Researcher: A lone histidine stands on a target helix at this site, near an aspartate and a cluster of leucines. The target is an ANTAR domain-containing protein from Micromonosporaceae, and the binder is a nanobody.

Target: MQTALRSRVLIEQAKGVLAERLKLDMAEAFTLLRGDARNHNRRLSDLAQAIVDGTEQIPPATVANPPR

Starting binder: QVQLQESGGGLVAAGGSLRLSCAASGNISFILAWGWYRQAPGKERELVASIKSGKRTNYADSVKGRFTISRDNAKNTVYLAMASLKPEDTAVYYCAANTVSLRSAGTNPGKPLEYWGQGTQVTVSS

Modelled complex:
Amino acid sequence: MQTALRSRVLIEQAKGVLAERLKLDMAEAFTLLRGDARNHNRRLSDLAQAIVDGTEQIPPATVANPPR
Amino acid sequence: QVQLQESGGGLVAAGGSLRLSCAASGNISFILAWGWYRQAPGKERELVASIKSGKRTNYADSVKGRFTISRDNAKNTVYLAMASLKPEDTAVYYCAANTVSLRSAGTNPGKPLEYWGQGTQVTVSS
């Protein structure tokens, strides 16, 4: 019970960090979190923990312009 | 790894409308930003419209009020609604997307991954 609750809290906290840092809404933040965890074969809660702990690097949002 | 495919281009009379679509497929975490670009013969490619996270949009002055960019994150798709088309809008239109990886699985943190479509022709007749 406490492990499942802690995982949910971590995921919500990580969404908040991503939303603030990358200027995402909360749905976008969750989509990024889940997608990145899946693409790197990581547990969602482990990625969330790393984001909350500050051990995961999060770049600022930028619009990429293509090379001319 | 990621492919972008434009659709919806074609021939249209001046004053008409078209809607371009661009869908991404492949290993996508999240597309941080989309852009629509165009290149007319003998001219450099120019940014037409962009949409970033949080639905923040930007438009070239030449298309403001006529073109609308939008996105559907569930479908990994961006749209360009073009209205009041003019012959000077004639060009090949390209979509581009910028994504990010949060972790170092072979990536440079802080550097966006860029992807490009192959382009779709829009021709506006007088």

Modeller: Every structure and change in binding here is computed, with no measurement to confirm it. Numbering runs sequentially along each chain, without an antibody scheme. Swaps are always in the binder, and each trial builds on the incumbent, the best design so far.

Researcher: Take Gly54→Asn + Ser104→Gly + Ala105→Gly. In CDR2, the backbone of Gly54 hydrogen-bonds to target Glu28; the two CDR3 residues have no steady partner.

Modeller: The variant is predicted to bind more tightly and becomes the incumbent. Asn54 only grazes target Lys23 and Glu28, but Gly104 gains a backbone hydrogen bond to target Glu56, which Gly105 brushes. Binder Arg103 now rests on target His40. Added flexibility may let CDR3 settle closer, though no swap can be credited alone.

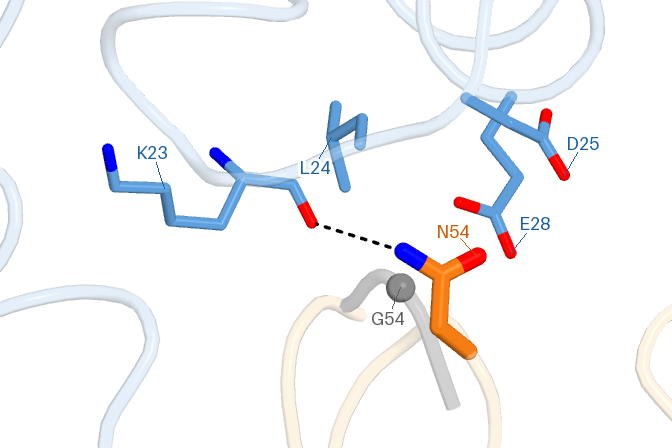
Gly54→Asn beside target Lys23, Leu24, Asp25 and Glu28, with the old side chain gray, the new one orange and target residues blue. Here and below, any dashes link polar atoms that lie close in one sampled model; the text goes by what most predictions agree on, which may be fewer bonds.

Researcher: What about Arg103→Lys + Thr107→Gly? Arg103 lies against target His40, while Thr107 makes no lasting contact.

Modeller: The pair is expected to help, and both carry forward. Lys103 keeps the His40 contact, and the backbone of Gly107 bonds to target Gln57. Glycine may allow a turn that threonine resists, although the lysine could also contribute.

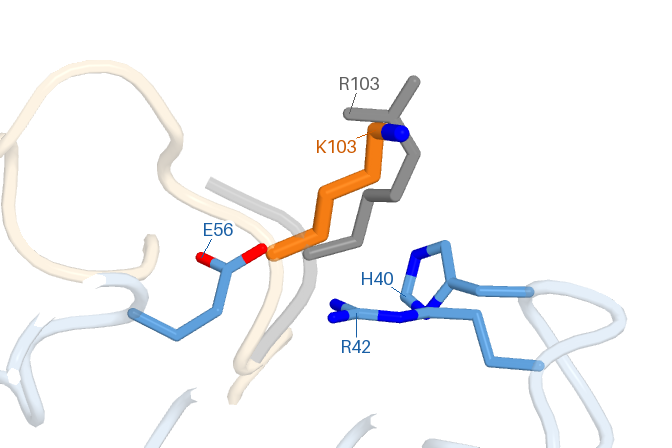
Arg103→Lys near target His40, Arg42 and Glu56.

Researcher: Try Leu32→Ile + Ser101→Asn + Gly107→Ala. Binder Leu32, in CDR1, nestles against target Leu24, Val63 and Ala64. Ser101 hydrogen-bonds to target His40, and Gly107 to target Gln57.

Modeller: This is predicted to bind more weakly, so the incumbent stays. Ile32 and Asn101 preserve their contacts, with Ile32 adding target Leu22. Ala107 loses Gln57, however, and Gly104 loses target Glu56. A disturbed CDR3 backbone is a plausible cause.

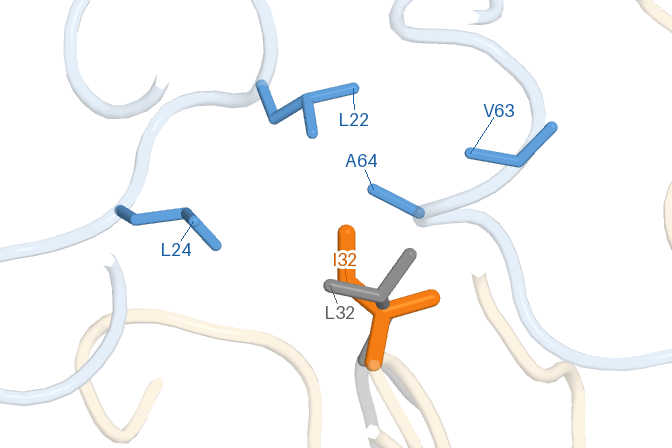
Leu32→Ile among target Leu22, Leu24, Val63 and Ala64.

Researcher: And Asn27→Gly + Asn98→Asp + Gly110→Ser? The backbone of Asn27 bonds to target Asn39, and that of Gly110 to the backbone of target Gln57. Asn98 bonds to the backbone of target Val63 and Asn65 and touches Pro67.

Modeller: These are expected to hurt badly and are dropped. Ser110 still bonds to Gln57, but Gly27 merely skims Asn39, and Asp98 retains only Pro67. Aspartate cannot donate hydrogen bonds to backbone carbonyls as asparagine can, which may explain part of the loss.

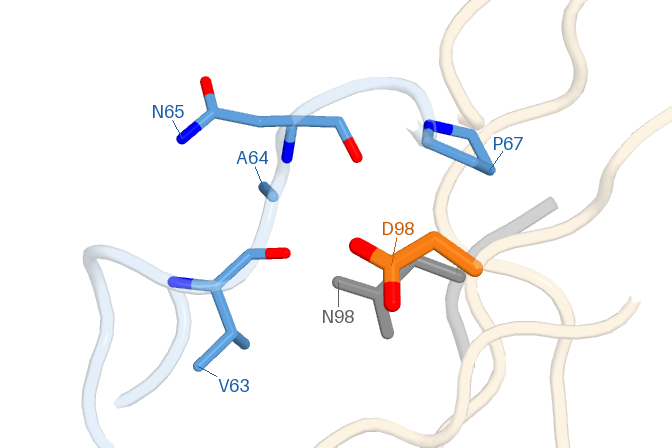
Asn98→Asp beside target Val63, Ala64, Asn65 and Pro67.

Researcher: Consider Phe30→Leu + Ser50→Arg. Phe30 covers target Leu24, Glu28, Thr31 and Leu32; Ser50 touches target Pro66.

Modeller: Predicted binding is much weaker, and neither is kept. Leu30 reaches only the two leucines. Arg50 still meets Pro66, but binder Lys52 loses its bond to target Asn65. Reduced coverage of the helix or crowding by arginine could be responsible.

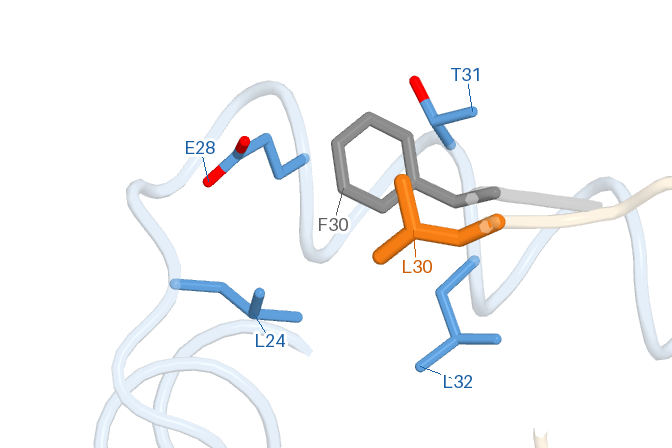
Phe30→Leu against target Leu24, Glu28, Thr31 and Leu32.

Researcher: How does Val100→Asp + Ser101→Asn + Leu102→His fare? Val100 touches target Leu32, Pro59 and Val63, and Ser101 bonds to target His40. Leu102 sits against target Leu18, Leu32 and Asp36, also bonding to Asp36 through its backbone.

Modeller: The trio is expected to hurt greatly and is discarded. No reliable binding arrangement emerges, so there are no new contacts to read. Putting charged and polar groups on a hydrophobic patch is probably costly.

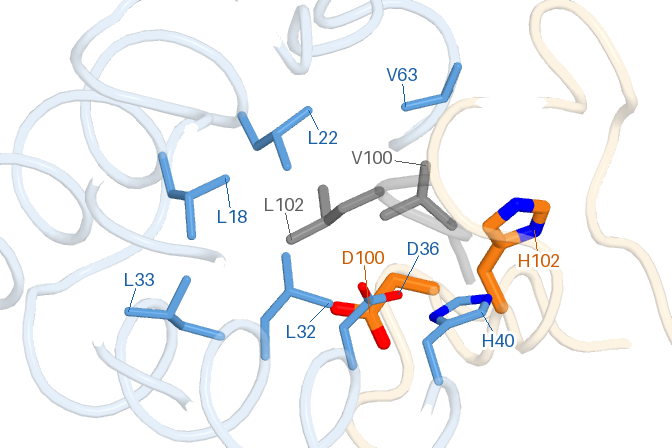
Leu102→His + Val100→Asp, laid onto the earlier pose, near target Leu18, Leu32, Asp36 and Val63.

Researcher: What of Asn27→Gly + Gly104→His + Pro109→Asp? Asn27 and Gly104 make backbone bonds to target Asn39 and Glu56, respectively. Pro109 lightly touches target Gln57 and Pro59.

Modeller: The incumbent holds, as this is predicted to bind far more weakly. Both backbone bonds survive, and His104 even adds a bond to target Arg42. Asp109 just brushes Gln57, and binder Gly110 loses its backbone pairing with that residue. Removing proline may loosen the loop, but the swaps cannot be separated.

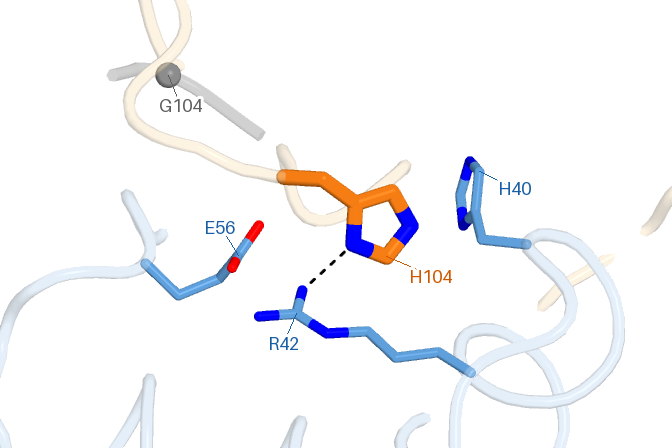
Gly104→His near target His40, Arg42 and Glu56, with the old binder laid onto the new pose.

Researcher: Take Ile28→Phe + Asn108→Trp + Glu114→Asp. Ile28 grazes target Arg38 and Asn39, Asn108 grazes target Gln57, and Glu114 leans on target Pro67.

Modeller: A large drop in binding is predicted, with no dependable pose, so the swaps go. The aromatic rings may not fit, though such light original contacts explain little.

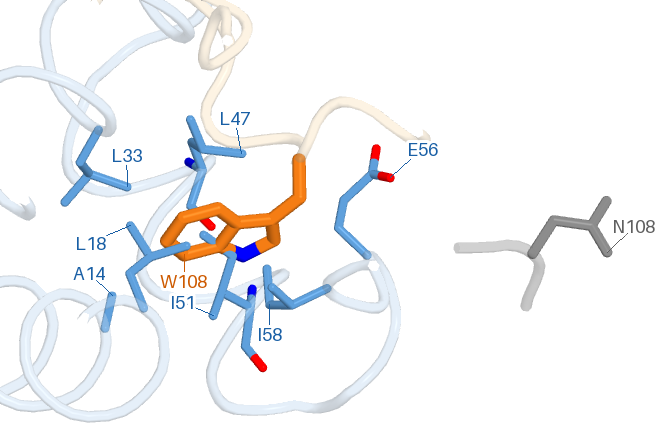
Asn108→Trp, laid onto the earlier pose, near target Leu18, Ile51, Glu56 and Ile58.

Researcher: And Phe30→Arg + Asn108→Tyr? Phe30 spans target Leu24, Glu28, Thr31 and Leu32, while Asn108 hardly reaches target Gln57.

Modeller: They are expected to hurt severely and are set aside. The binder's placement becomes uncertain. Both replacements of Phe30 remove a ring from a largely nonpolar surface, suggesting it matters, though each comes with another swap.

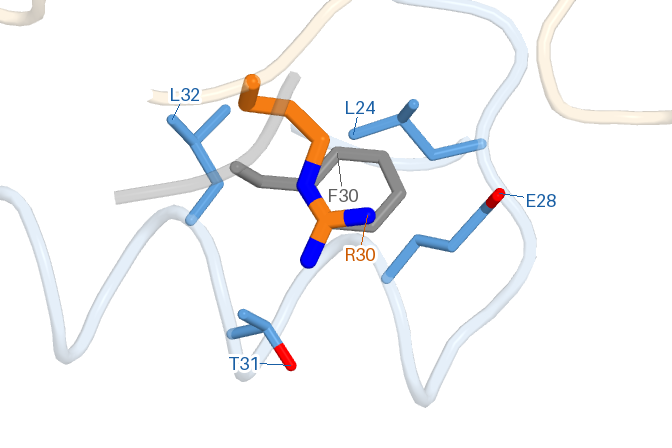
Phe30→Arg by target Leu24, Glu28, Thr31 and Leu32.

Researcher: Try Leu102→Met + Glu114→Phe. Leu102 contacts target Leu18, Leu32 and Asp36; Glu114 contacts target Pro67.

Modeller: This is predicted to bind much more weakly, lacks a trustworthy pose and is not retained. Methionine is hydrophobic too, so leucine's branched shape may count, or the damage may come from Phe114.

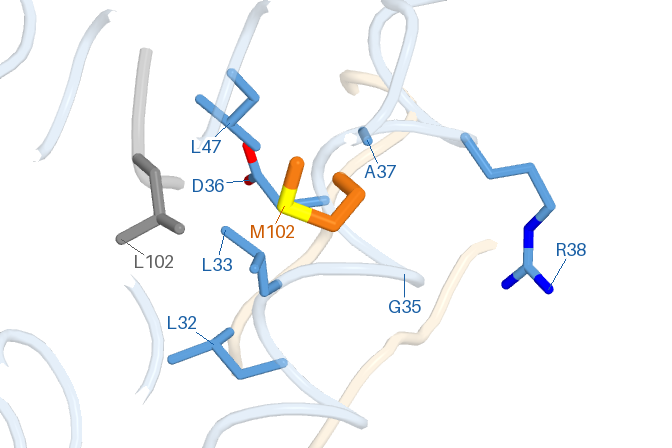
Leu102→Met, laid onto the earlier pose, near target Leu32, Leu33, Asp36 and Leu47.

Researcher: What about Leu32→Val + Ser50→Ile + Asn98→Leu? Binder Leu32 meets target Leu24, Val63 and Ala64, and Ser50 meets target Pro66. Asn98 bonds to the target backbone at Val63 and Asn65 and touches Pro67.

Modeller: The set is expected to hurt heavily, leaving the incumbent in place. No convincing complex forms in the prediction. Like aspartate, leucine at 98 has no side-chain hydrogen-bond donor, which is one possible cause among three.

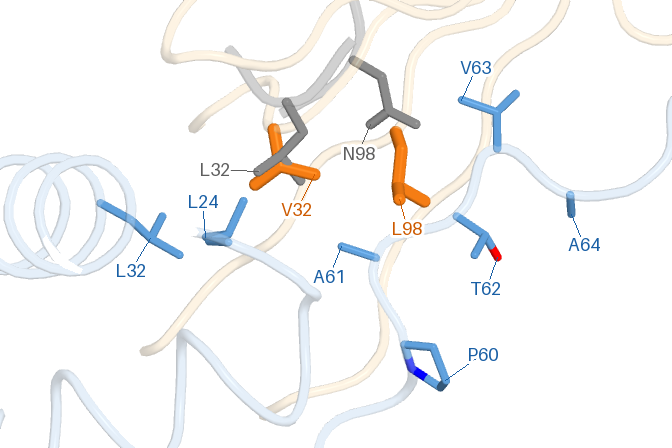
Asn98→Leu + Leu32→Val near target Leu24, Leu32, Val63 and Ala64.

Researcher: Consider Pro112→Arg alone. This CDR3 proline rests on target Val63.

Modeller: With arginine, the binder is predicted to bind more tightly, making a new incumbent. Arg112 keeps that contact and hydrogen-bonds to the backbone of target Val63, Asn65 and Pro66. Its guanidinium group offers several donors, which likely suits the exposed carbonyls of the target's tail.

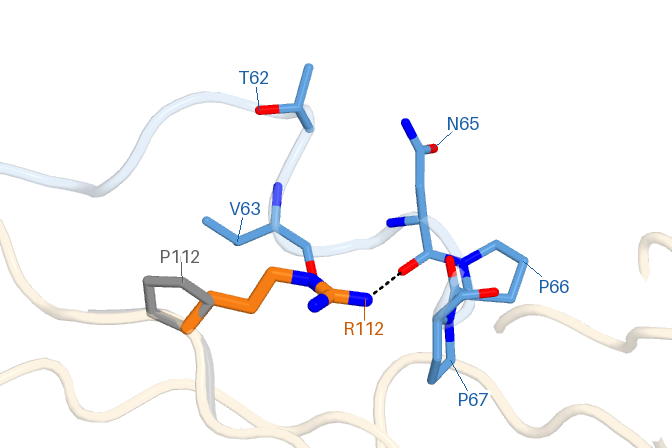
Pro112→Arg alongside target Thr62, Val63, Asn65, Pro66 and Pro67.

Researcher: And Arg56→Ser? This CDR2 arginine bonds to the backbone of target Lys23.

Modeller: Predicted binding is essentially unchanged, so Arg56 stays. Ser56 finds no steady partner, while binder Phe30 picks up target Leu24. The lost bond seems to contribute little overall.

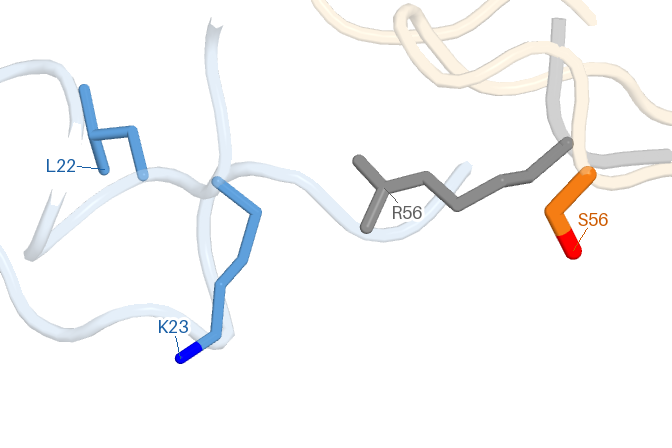
Arg56→Ser near target Leu22 and Lys23.

Researcher: How about Lys52→Arg? Lys52 bonds to target Asn65 and lies against both Asn65 and Pro66.

Modeller: Despite preserving the charge, it is expected to hurt greatly and is dropped. Arg52 leaves those partners and only skims target Leu22, Lys23 and Leu24. Binder Leu32 also loses target Leu24 and Val63. The broader arginine tip probably cannot fit where lysine does.

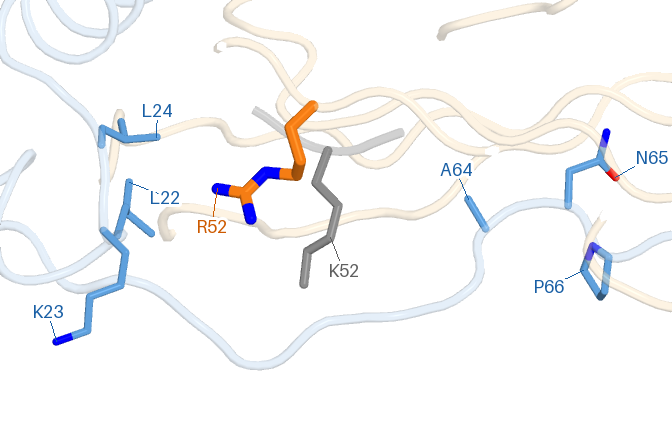
Lys52→Arg amid target Leu22, Lys23, Leu24, Asn65 and Pro66.

Researcher: Take Leu32→Tyr, where the binder's leucine sits between target Leu24, Val63 and Ala64.

Modeller: That variant is predicted to bind far more weakly, so leucine remains. Tyr32 keeps only Leu24, and binder Asn27 and Phe30 lose contacts too. The ring is likely too large for the space between the target's loop and tail.

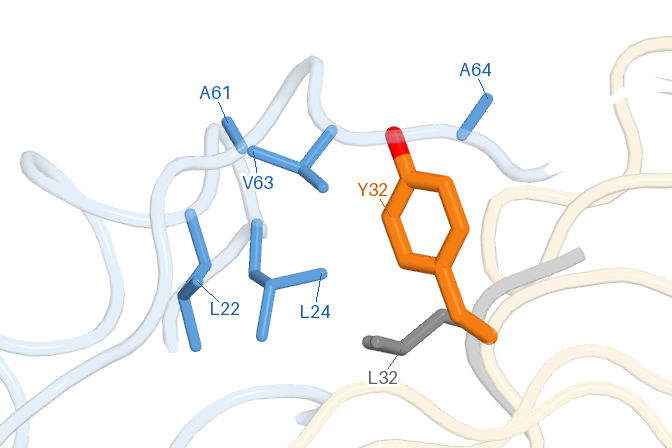
Leu32→Tyr among target Leu22, Leu24, Ala61, Val63 and Ala64.

Researcher: And Gly107→Pro? The glycine's backbone bonds to target Gln57.

Modeller: Proline is expected to hurt considerably and is not adopted. The bond disappears, and binder Leu32 slips off target Leu24 and Ala64. Threonine, alanine and proline all lack this bond, suggesting that it needs a backbone shape that glycine adopts most easily.

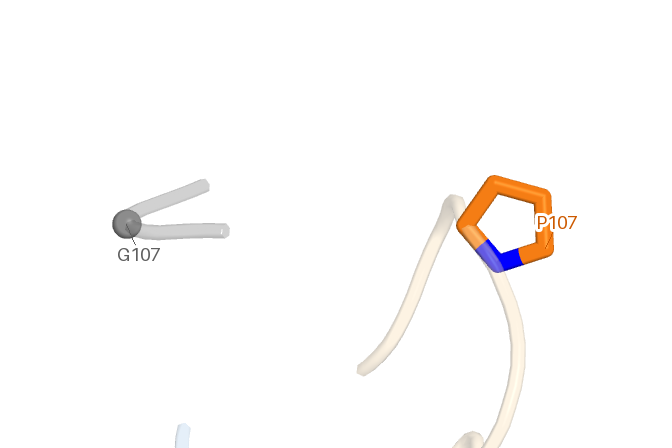
Gly107→Pro, with the old binder laid onto the new pose and no target residue close enough to draw.

Researcher: Which design comes out best overall?

Modeller: The one carrying Gly54→Asn + Arg103→Lys + Ser104→Gly + Ala105→Gly + Thr107→Gly + Pro112→Arg. It is predicted to bind far more tightly than the start, with a confidently modelled interface.

Final binder: QVQLQESGGGLVAAGGSLRLSCAASGNISFILAWGWYRQAPGKERELVASIKSNKRTNYADSVKGRFTISRDNAKNTVYLAMASLKPEDTAVYYCAANTVSLKGGGGNPGKRLEYWGQGTQVTVSS

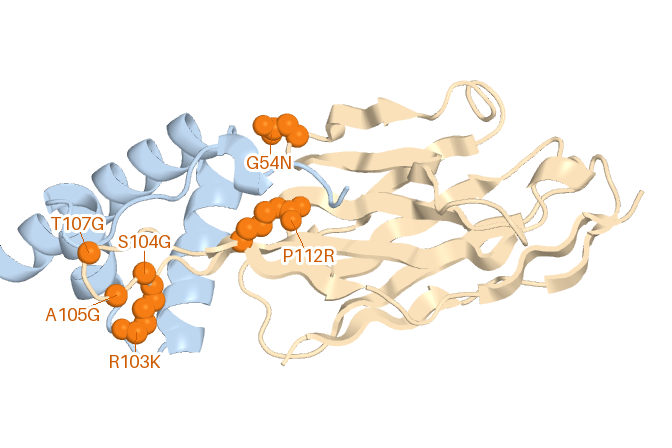
The final complex, with the target pale blue, the binder pale orange and side chains that differ from the start as orange spheres.

Researcher: What does this target want from a binder?

Modeller: The predictions favor fitted hydrophobic side chains on its nonpolar patches: binder Phe30 on the helix around target Thr31, binder Leu32 against target Leu24 and Val63, and Val100 and Leu102 at the target's leucine cluster. They favor hydrogen-bond donors along the target's tail, namely binder Lys52, Asn98 and Arg112. They also favor CDR3 backbone bonds to target Glu56 and Gln57, with glycine especially at 107. Binder Arg56 appears dispensable.

The clearest things to avoid are tyrosine at binder position 32, arginine at 52 and proline at 107. Polar replacements at 100 and 102, aromatic rings at 108, and losing the ring at 30 or the donor at 98 also look unfavorable, though that evidence comes only from combined swaps.